# Reading a minibinder's interface with YciE

The binder covered a patch of YciE, a ferritin-like metal-binding protein from Verrucomicrobiaceae, where a short loop runs between two helices. The loop offered a leucine and exposed backbone groups, while the helix after it presented a shallow surface of alanines and valines with charged residues at its edge. Nothing was tested at the bench, and every structure and effect on binding described here was computed.

Target sequence: MIENLKSLYFDQLRDLYSAETQMIEALPKMMAQASHPDLKDAFSDHLEETRGQRSRLEKICARHGIQPAGETCDAMKGLVKEAEKHGNETLPGSVRDAVLIAAANRVEHYEIAGYGTAKCYADVLGFDEDVKLLDETLEQEGAADKKLTKIATGGLFHDGVNEAALA

Starting binder sequence: SLNLTPEEQRVFDKMLSFIRNYLGPISADFLEAKARKKGLTLEEFVAAEIRANVAKYGPSVFQ

Structure prediction before any mutation:
Amino acid sequence: MIENLKSLYFDQLRDLYSAETQMIEALPKMMAQASHPDLKDAFSDHLEETRGQRSRLEKICARHGIQPAGETCDAMKGLVKEAEKHGNETLPGSVRDAVLIAAANRVEHYEIAGYGTAKCYADVLGFDEDVKLLDETLEQEGAADKKLTKIATGGLFHDGVNEAALA
Amino acid sequence: SLNLTPEEQRVFDKMLSFIRNYLGPISADFLEAKARKKGLTLEEFVAAEIRANVAKYGPSVFQ
């Protein structure tokens, strides 16, 4: 069991590296499709965070003498494919923005689960520096999720005020 | 009652499918609230969004 945990940990790191790489490619497309400026800004901020998240994975892999690339995260591939499909099948506006938020929420929760798993493995294996780097990413993903929820819910209160001004 | 063309109807059906099957309750409530503030049903709101896109971009919106 314990000799397999380290290989599971490394597999999880490679899976996450693939997921981050796919997100770096997907986020600019989602930004272009988004209509609401706050949503465009949220995707832009997350793109920068995602680049940092991938770099932290590179640091961890380098410390263990392993390559971060070489595996494809099939789960993220499916989520990105769905996001592209649904974005392309809606027209610009509020419905597309809602679709993009729903897609991003799925992606962020997948990454929260993946990084949580990797952090747990790193902790059991005694890789304390890895734990710190993975936890930094978990905090960013939690904050990004809360920001998207706020855009979706704050839009109700914010749009109510703005609709009165624009009517 | 909406008087959608066949191409508009196809996009309309897709957009309603995403609202019903893909969105979580918060995003769905967001769209319902926007429709209500304009005095529209959700379906009328979606149809209006399609028409606004056709007016802005022409028939290329269906490609």
């Amino acid at each position: 069991m314990i000799e397999n945990l380290k290989s599971l940990y490394f597999d999880q790191l490679r899976d996450l590296y693939s997921a981050e790489t796919q997100m770096i490619e997907a986020l600019p497309k989602m930004m272009a499709q988004a209509s609401h400026p706050d949503l465009k800004d949220a995707f832009s901020d997350h793109l920068e965070e995602t680049r940092g998240q991938r770099s932290r994975l590179e640091k961890i892999c380098a410390r263990h003498g392993i390559q971060p690339a070489g595996e494809t995260c099939d789960a993220m591939k499916g989520l990105v494919k769905e996001a592209e499909k649904h974005g392309n099948e809606t027209l610009p506006g509020s419905v597309r923005d809602a679709v993009l938020i729903a897609a991003a929420n799925r992606v962020e929760h997948y990454e929260i689960a993946g990084y949580g798993t990797a952090k747990c493995y790193a902790d059991v294996l005694g890789f304390d520096e890895d734990v710190k780097l993975l936890d930094e990413t978990l905090e960013q993903e939690g904050a990004a999720d809360k920001k998207l929820t706020k855009i979706a819910t704050g839009g109700l209160f914010h749009d109510g005020v703005n609709e009165a001004a624009l009517a | 009652s909406l008087n959608l063309t066949p191409e508009e109807q196809r996009v309309f059906d897709k957009m309603l499918s995403f609202i019903r099957n893909y969105l979580g309750p918060i995003s769905a409530d967001f769209l319902e609230a926007k429709a209500r503030k304009k005095g529209l049903t959700l379906e009328e709101f979606v149809a209006a969004e399609i028409r606004a896109n056709v007016a802005k971009y022409g028939p290329s919106v269906f490609q």

The 63-residue binder had three helices. The first lay across target His86, Glu89 and Val99, the second passed over target Ser94 and Ala98, and the third met the target loop around Leu91. Each variant was compared with its parent, the best design up to that point.

## The first helix and the alanine-rich surface

K14H/Y22Q came out behind the starting design in the prediction. Binder Lys14 had rested against target Glu89, and binder Tyr22 had spanned target His86, Val99, Ala102, Ala103 and Arg106. The variant could not be placed reliably on the target. Losing either the positive charge or the broad aromatic ring could have been responsible.

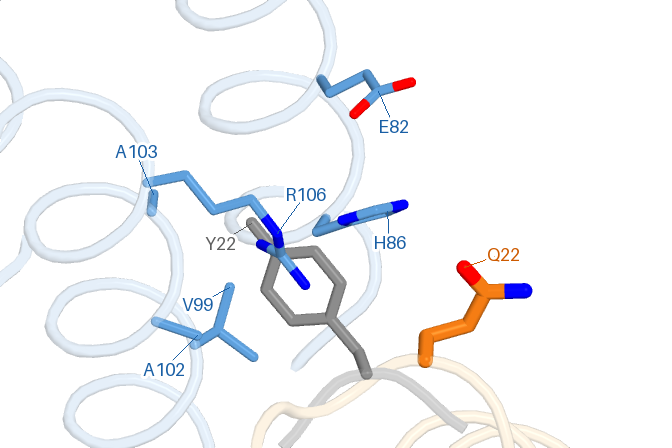
Y22Q near target His86, Val99 and Arg106, with the old side chain in gray, the new one in orange and target residues in blue. Throughout, dashed lines are the polar contacts of just the one model drawn; a bond that most other predictions lack is treated as absent in the text.

L23E was predicted to bind more weakly. In the parent, Leu23 on the first helix sat against target Ala98 and Val99. No dependable pose emerged for the variant, but those nonpolar side chains offer a carboxylate nothing in exchange for the water it would shed, which probably explains the loss.

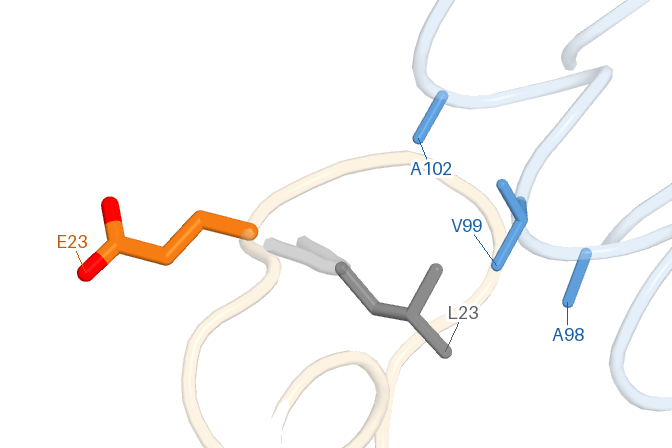
L23E laid onto the parent's pose, beside target Ala98, Val99 and Ala102.

## Around target Pro92 and Ser94

N53F gave a poorer predicted binder. Asn53, on the binder's third helix, had touched target Leu91 and hydrogen-bonded to the backbone of target Pro92. Phenylalanine needs more room and its side chain cannot make that bond. Either may have mattered, although the variant's placement was too uncertain to show it.

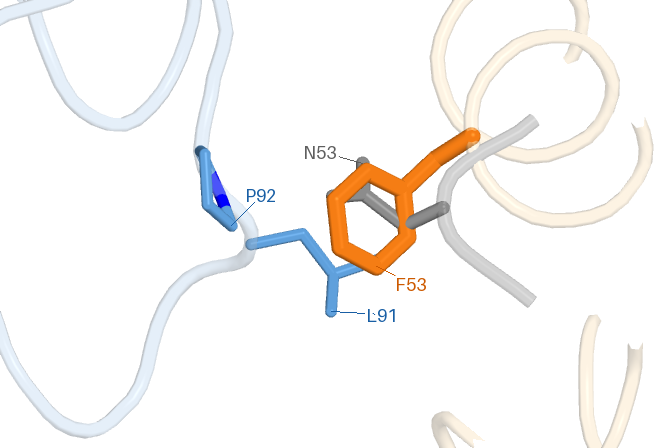
N53F beside target Leu91 and Pro92.

K34Y/V61M was expected to reduce affinity. Lys34, on the binder's second helix, had contacted target Ser94 and formed a salt bridge with target Asp159, while Val61, in a binder loop, only grazed target Leu91. The variant had no trustworthy pose, and this pair alone could not show which mutation was costly.

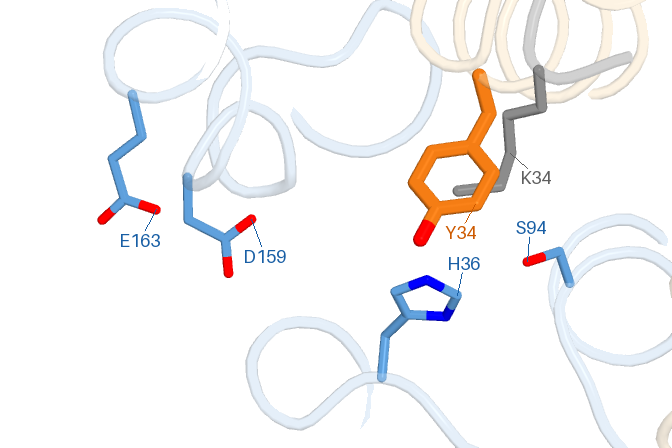
K34Y with target His36, Ser94, Asp159 and Glu163.

K34Y on its own also came out behind in the prediction, so the loss did not require V61M. The binding geometry was again unresolved. A reasonable inference is that a rigid, neutral ring could not replace a flexible, charged side chain between target Ser94 and Asp159.

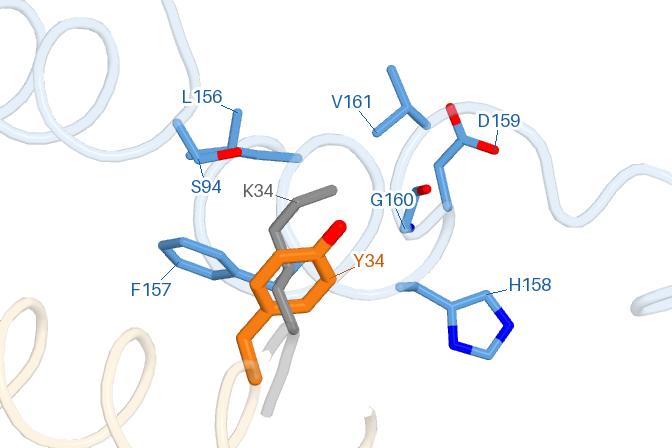
K34Y with target Ser94 and the stretch from Leu156 to Val161.

K34Y/E49Q was predicted to bind more weakly than the parent. Glu49, on the binder's third helix, had accepted hydrogen bonds from the backbone of target Ser94 and Val95. A carboxylate generally suits such exposed amide groups at the start of a helix. However, the variant had no reliable pose and K34Y was already unfavorable, so the effect of neutral glutamine remained unknown.

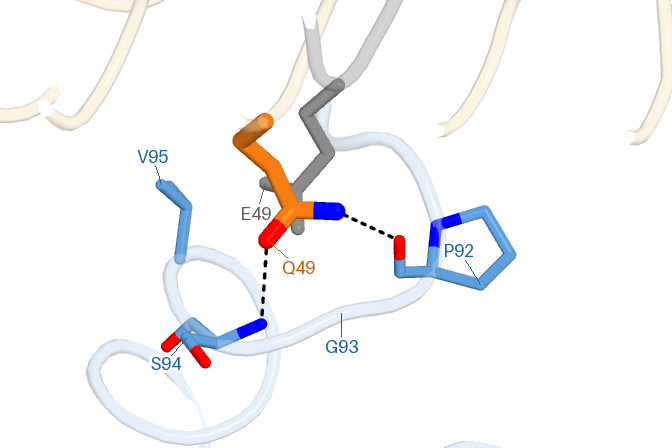
E49Q beside target Pro92, Gly93, Ser94 and Val95.

Y22F/K34I was a poorer predicted binder. It removed the hydroxyl from binder Tyr22, which lay near target His86 and Arg106, and the charge that binder Lys34 had offered target Asp159. Both changes took polar groups away from polar neighbors, but neither could be singled out, and the modelled complex was uncertain. The starting design remained the parent.

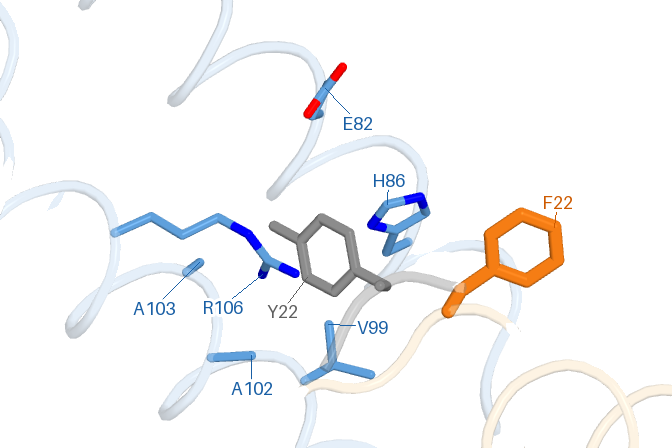
Y22F among target Glu82, His86, Val99 and Arg106.

## The Leu91 loop and the helices beside it

M15E came out ahead in the prediction and became the parent. Met15, on the binder's first helix, had packed against target Val95. Glutamate kept that contact, added target Thr90 and hydrogen-bonded to the backbone of target Leu91. The gain probably came from giving that backbone a polar partner. Nearby, binder Phe18 reached target Val99 and binder Val46 reached target Val95, while binder Glu49 exchanged its bond to the Val95 backbone for another to target Ser94.

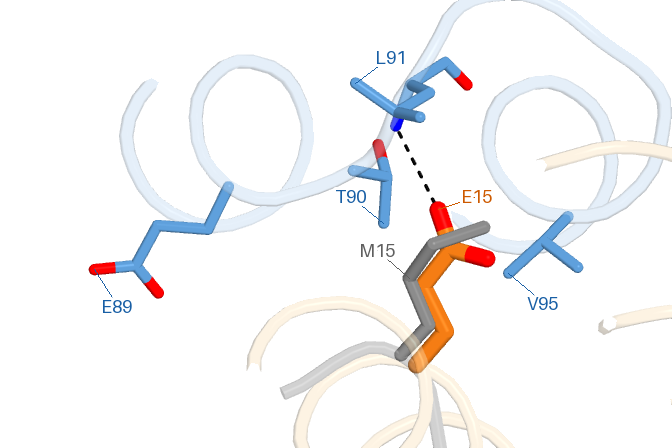
M15E beside target Glu89, Thr90, Leu91 and Val95.

S27I was expected to enhance affinity and was carried forward with M15E. Ser27, on the binder's second helix, had touched target Ala98, and isoleucine extended that contact to target Ala152 and Phe157. A larger hydrophobic side chain seems to have filled nonpolar space that serine left open. Binder Phe30 also shifted from target Ser94 and Asp97 to Thr153, binder Lys34 gained a hydrogen bond to Ser94, and binder Val61 settled against target Leu91.

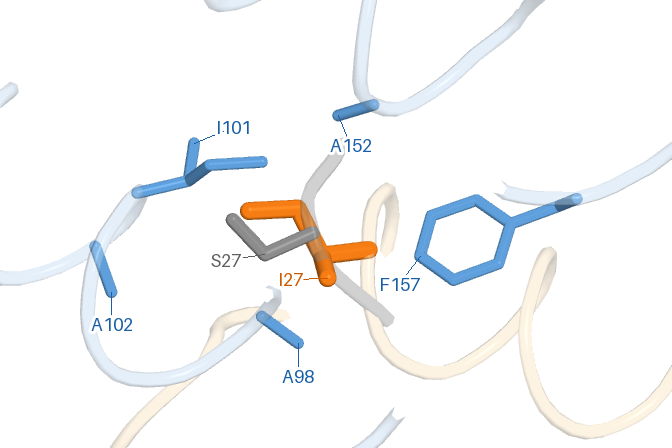
S27I among target Ala98, Ile101, Ala102, Ala152 and Phe157.

I27V/F62Q fell far behind this new parent in the prediction. Valine shortened the side chain that had reached target Ala98, Ala152 and Phe157, and glutamine replaced a phenylalanine in the binder's terminal loop that only brushed target Leu91. No convincing pose was found. Poorer filling at position 27 or a structural role for Phe62 could each have contributed.

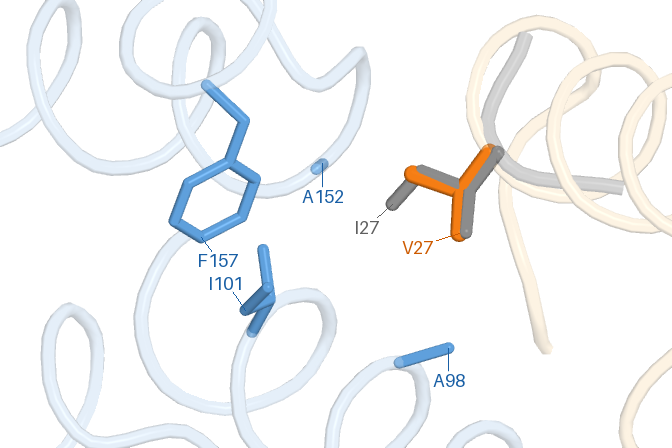
I27V with target Ala98, Ile101, Ala152 and Phe157.

K14H, now tried alone, was predicted to bind much more weakly. In this parent, binder Lys14 formed a salt bridge with target Glu89, whereas histidine hardly reached it. Histidine is shorter and mostly uncharged at neutral pH, so the lost ion pair is the likely cause.

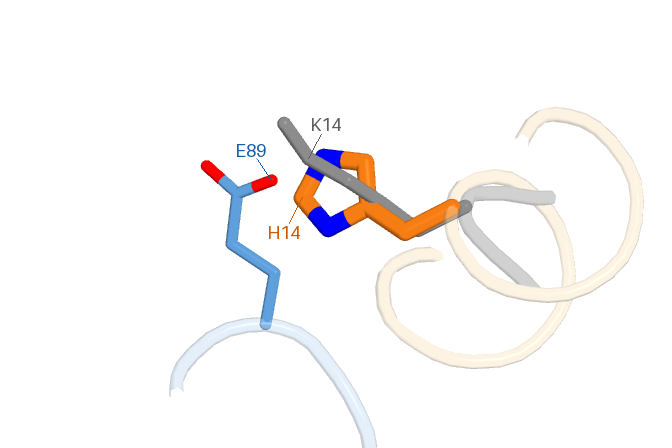
K14H opposite target Glu89.

E15K made a far poorer predicted binder. Binder Glu15 had fitted against target Thr90 and Val95 while accepting a hydrogen bond from the Leu91 backbone. The variant could not be positioned with confidence, but lysine's side chain cannot accept that bond, which supports the idea that this site favors an acceptor.

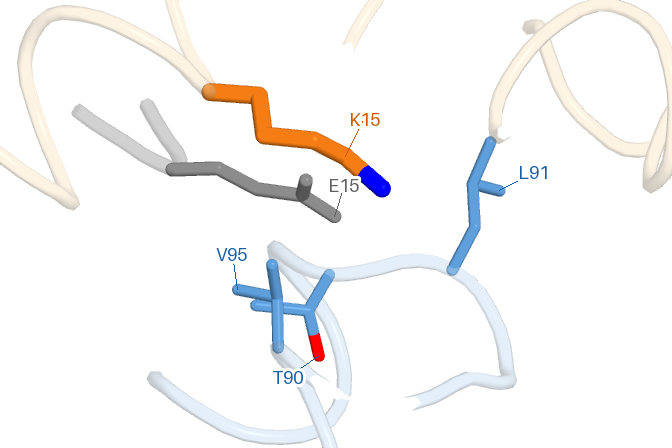
E15K beside target Thr90, Leu91 and Val95.

V46N was expected to reduce affinity sharply. Both valine and asparagine at this position on the binder's third helix made only marginal contact with target Val95, so the contacts do not explain the result. Asparagine may have disturbed the binder's own helix or core.

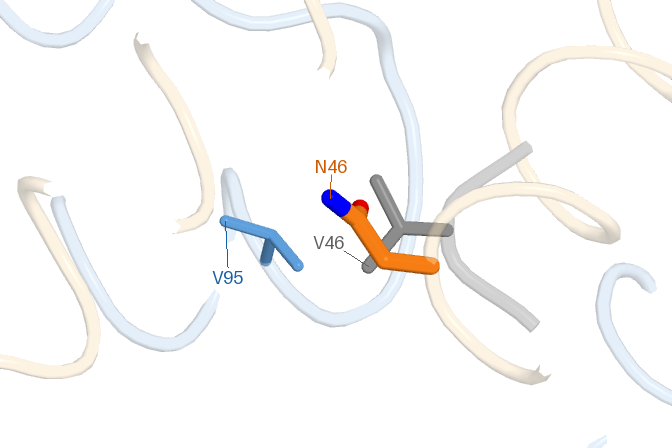
V46N near target Val95.

E15M/V61A came out behind in the prediction. Restoring methionine at binder position 15 preserved packing against target Thr90 and Val95 but gave up the hydrogen bond to the Leu91 backbone. Alanine at binder position 61 also largely lost touch with target Leu91. The result agreed with the earlier preference for glutamate, though V61A may have shared the cost.

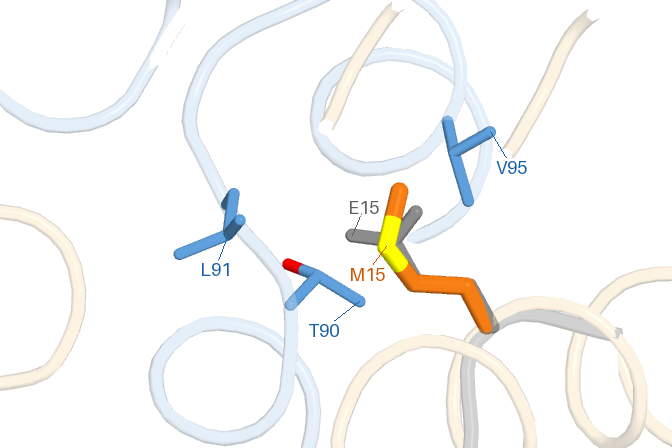
E15M with target Thr90, Leu91 and Val95.

## The face between target His86 and Arg106

F18K/L23R was predicted to bind far more weakly. On the binder's first helix, Phe18 had covered target His86, Glu89, Thr90 and Val99, and Leu23 had covered target Ala98 and Val99. The variant had no well-defined pose. Placing positive charges over the nonpolar surface around Val99 was probably costly, much as a negative charge at position 23 had been.

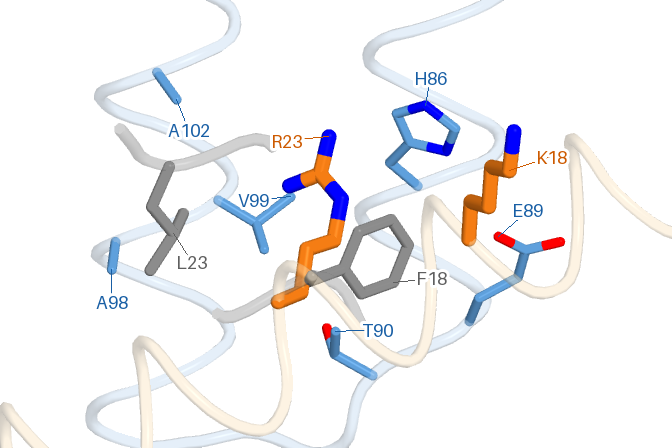
F18K/L23R laid onto the parent's pose, near target His86, Glu89, Ala98 and Val99.

F18H/Y22K was a poorer predicted binder. Binder His18 still touched target His86 and Val99 and made a hydrogen bond to target Glu89. Binder Lys22 hydrogen-bonded to His86 but lost tyrosine's broad packing and the bond to target Arg106. The new polar contacts apparently did not repay what the original rings had supplied.

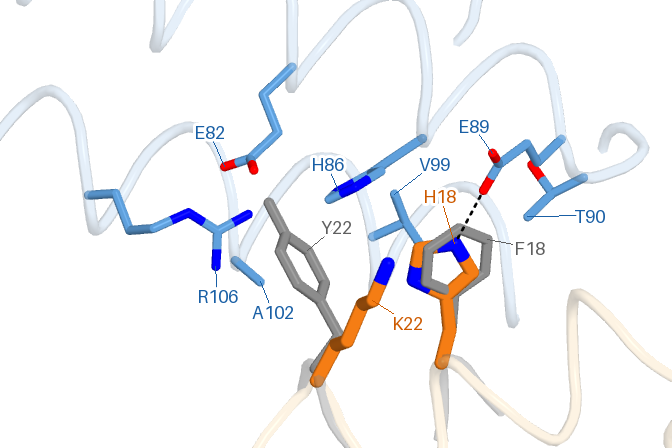
F18H/Y22K among target His86, Glu89, Val99 and Arg106.

Y22M was expected to reduce affinity. Methionine retained contact with target His86 and Val99 but not with Ala102, Ala103 or Arg106, and the hydrogen bond from the binder's backbone to Arg106 disappeared. This single mutation suggested that hydrophobicity was not enough here, and that tyrosine's shape and reach mattered.

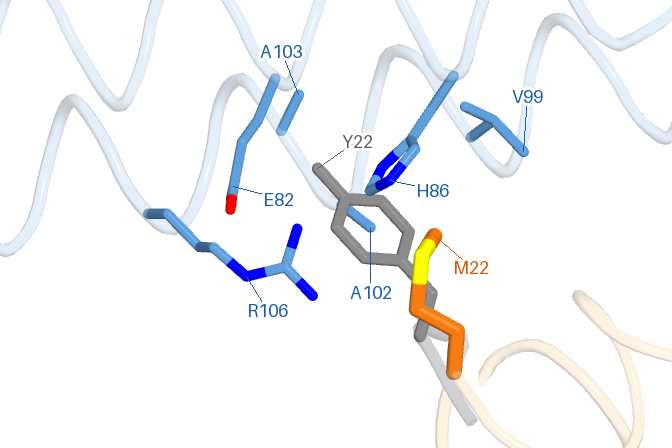
Y22M with target His86, Val99, Ala102, Ala103 and Arg106.

Y22W/L23F came out far behind in the prediction. Binder Trp22 kept most of tyrosine's contacts, gaining target Glu82 and losing Ala103, while binder Phe23 added target Ala102 to leucine's contacts. These changes do not account for so large a loss. Adjacent enlarged side chains may have fitted poorly on the shallow surface.

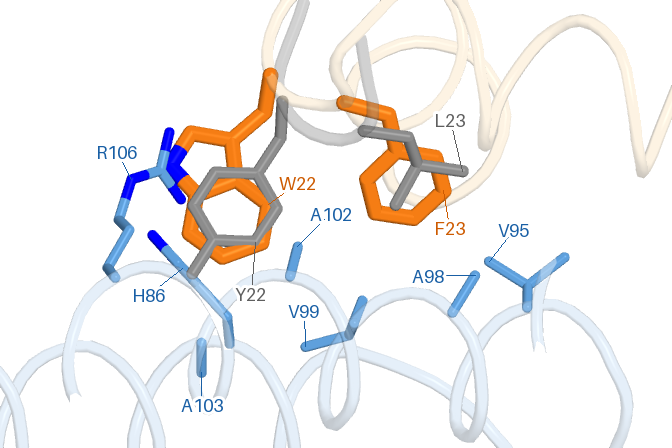
Y22W/L23F against target His86, Ala98, Val99, Ala102 and Arg106.

## The edge near target Thr153

D29A/F30A was predicted to bind much more tightly, and both mutations were kept. On the binder's second helix, position 29 had no lasting contact with the target before or after. Binder Phe30 had packed against target Thr153 and Phe157, whereas alanine only skimmed target Ala152 and Thr153. Reduced contact does not itself explain the gain. Alanine favors helices, and removing the ring may have let this helix seat differently, since binder Ile27 now lay against target Ala98, Ile101 and Ala102. Neither mutation was tried alone, so the credit belongs to the pair.

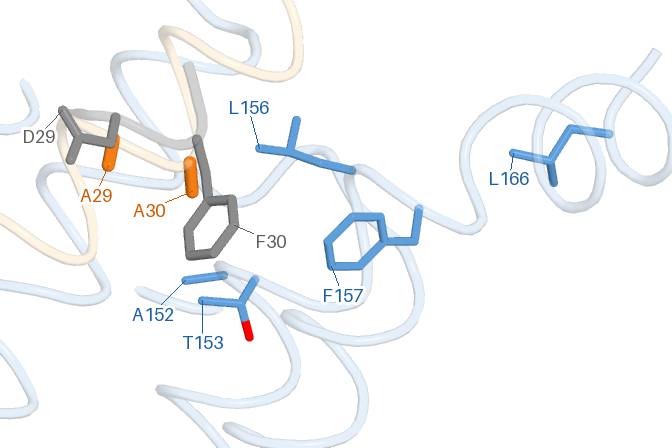
D29A/F30A near target Ala152, Thr153, Leu156 and Phe157.

## The whole interface

The best design overall carried M15E/S27I/D29A/F30A. It came out far ahead of the starting design in the prediction, with a confidently modelled interface.

Final binder sequence: SLNLTPEEQRVFDKELSFIRNYLGPIIAAALEAKARKKGLTLEEFVAAEIRANVAKYGPSVFQ

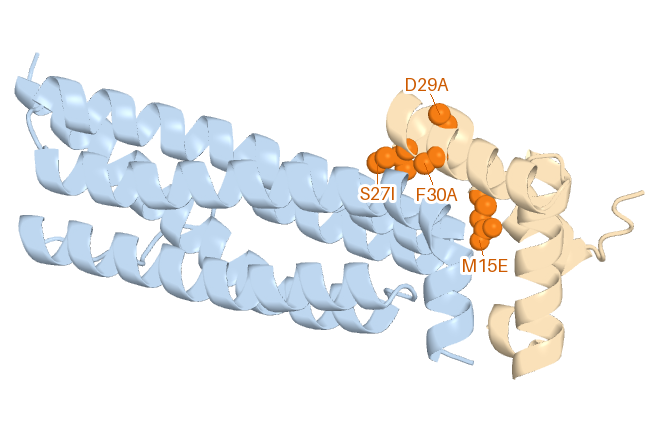
The final complex, with the target in pale blue, the binder in pale orange and the side chains that differ from the start as orange spheres.

The predictions favored a hydrophobic center over target Ala98, Val99 and Ala102, supplied by binder Phe18, Tyr22, Leu23 and Ile27. Aromatic rings suited the first two positions and branched aliphatic side chains the other two. At the edge, alanines at binder positions 29 and 30 were favored together.

Around that center, the preferred design matched polar groups to specific partners. Binder Lys14 paired with target Glu89, binder Glu15 and Asn53 bonded to the target backbone at Leu91 and Pro92, and binder Lys34 and Glu49 engaged target Ser94. Binder Val11, Ile50 and Val61 provided nonpolar cover for target Leu91.

The predictions argued against a charge at binder position 23, replacing Tyr22, or enlarging positions 22 and 23 together. They also disfavored removing the charge at 14, reversing it at 15, putting aromatic rings at 34 or 53, and placing asparagine at 46. Overall, they favored a binder whose nonpolar side chains fit the shallow helical surface and whose polar side chains meet the neighboring loop's backbone.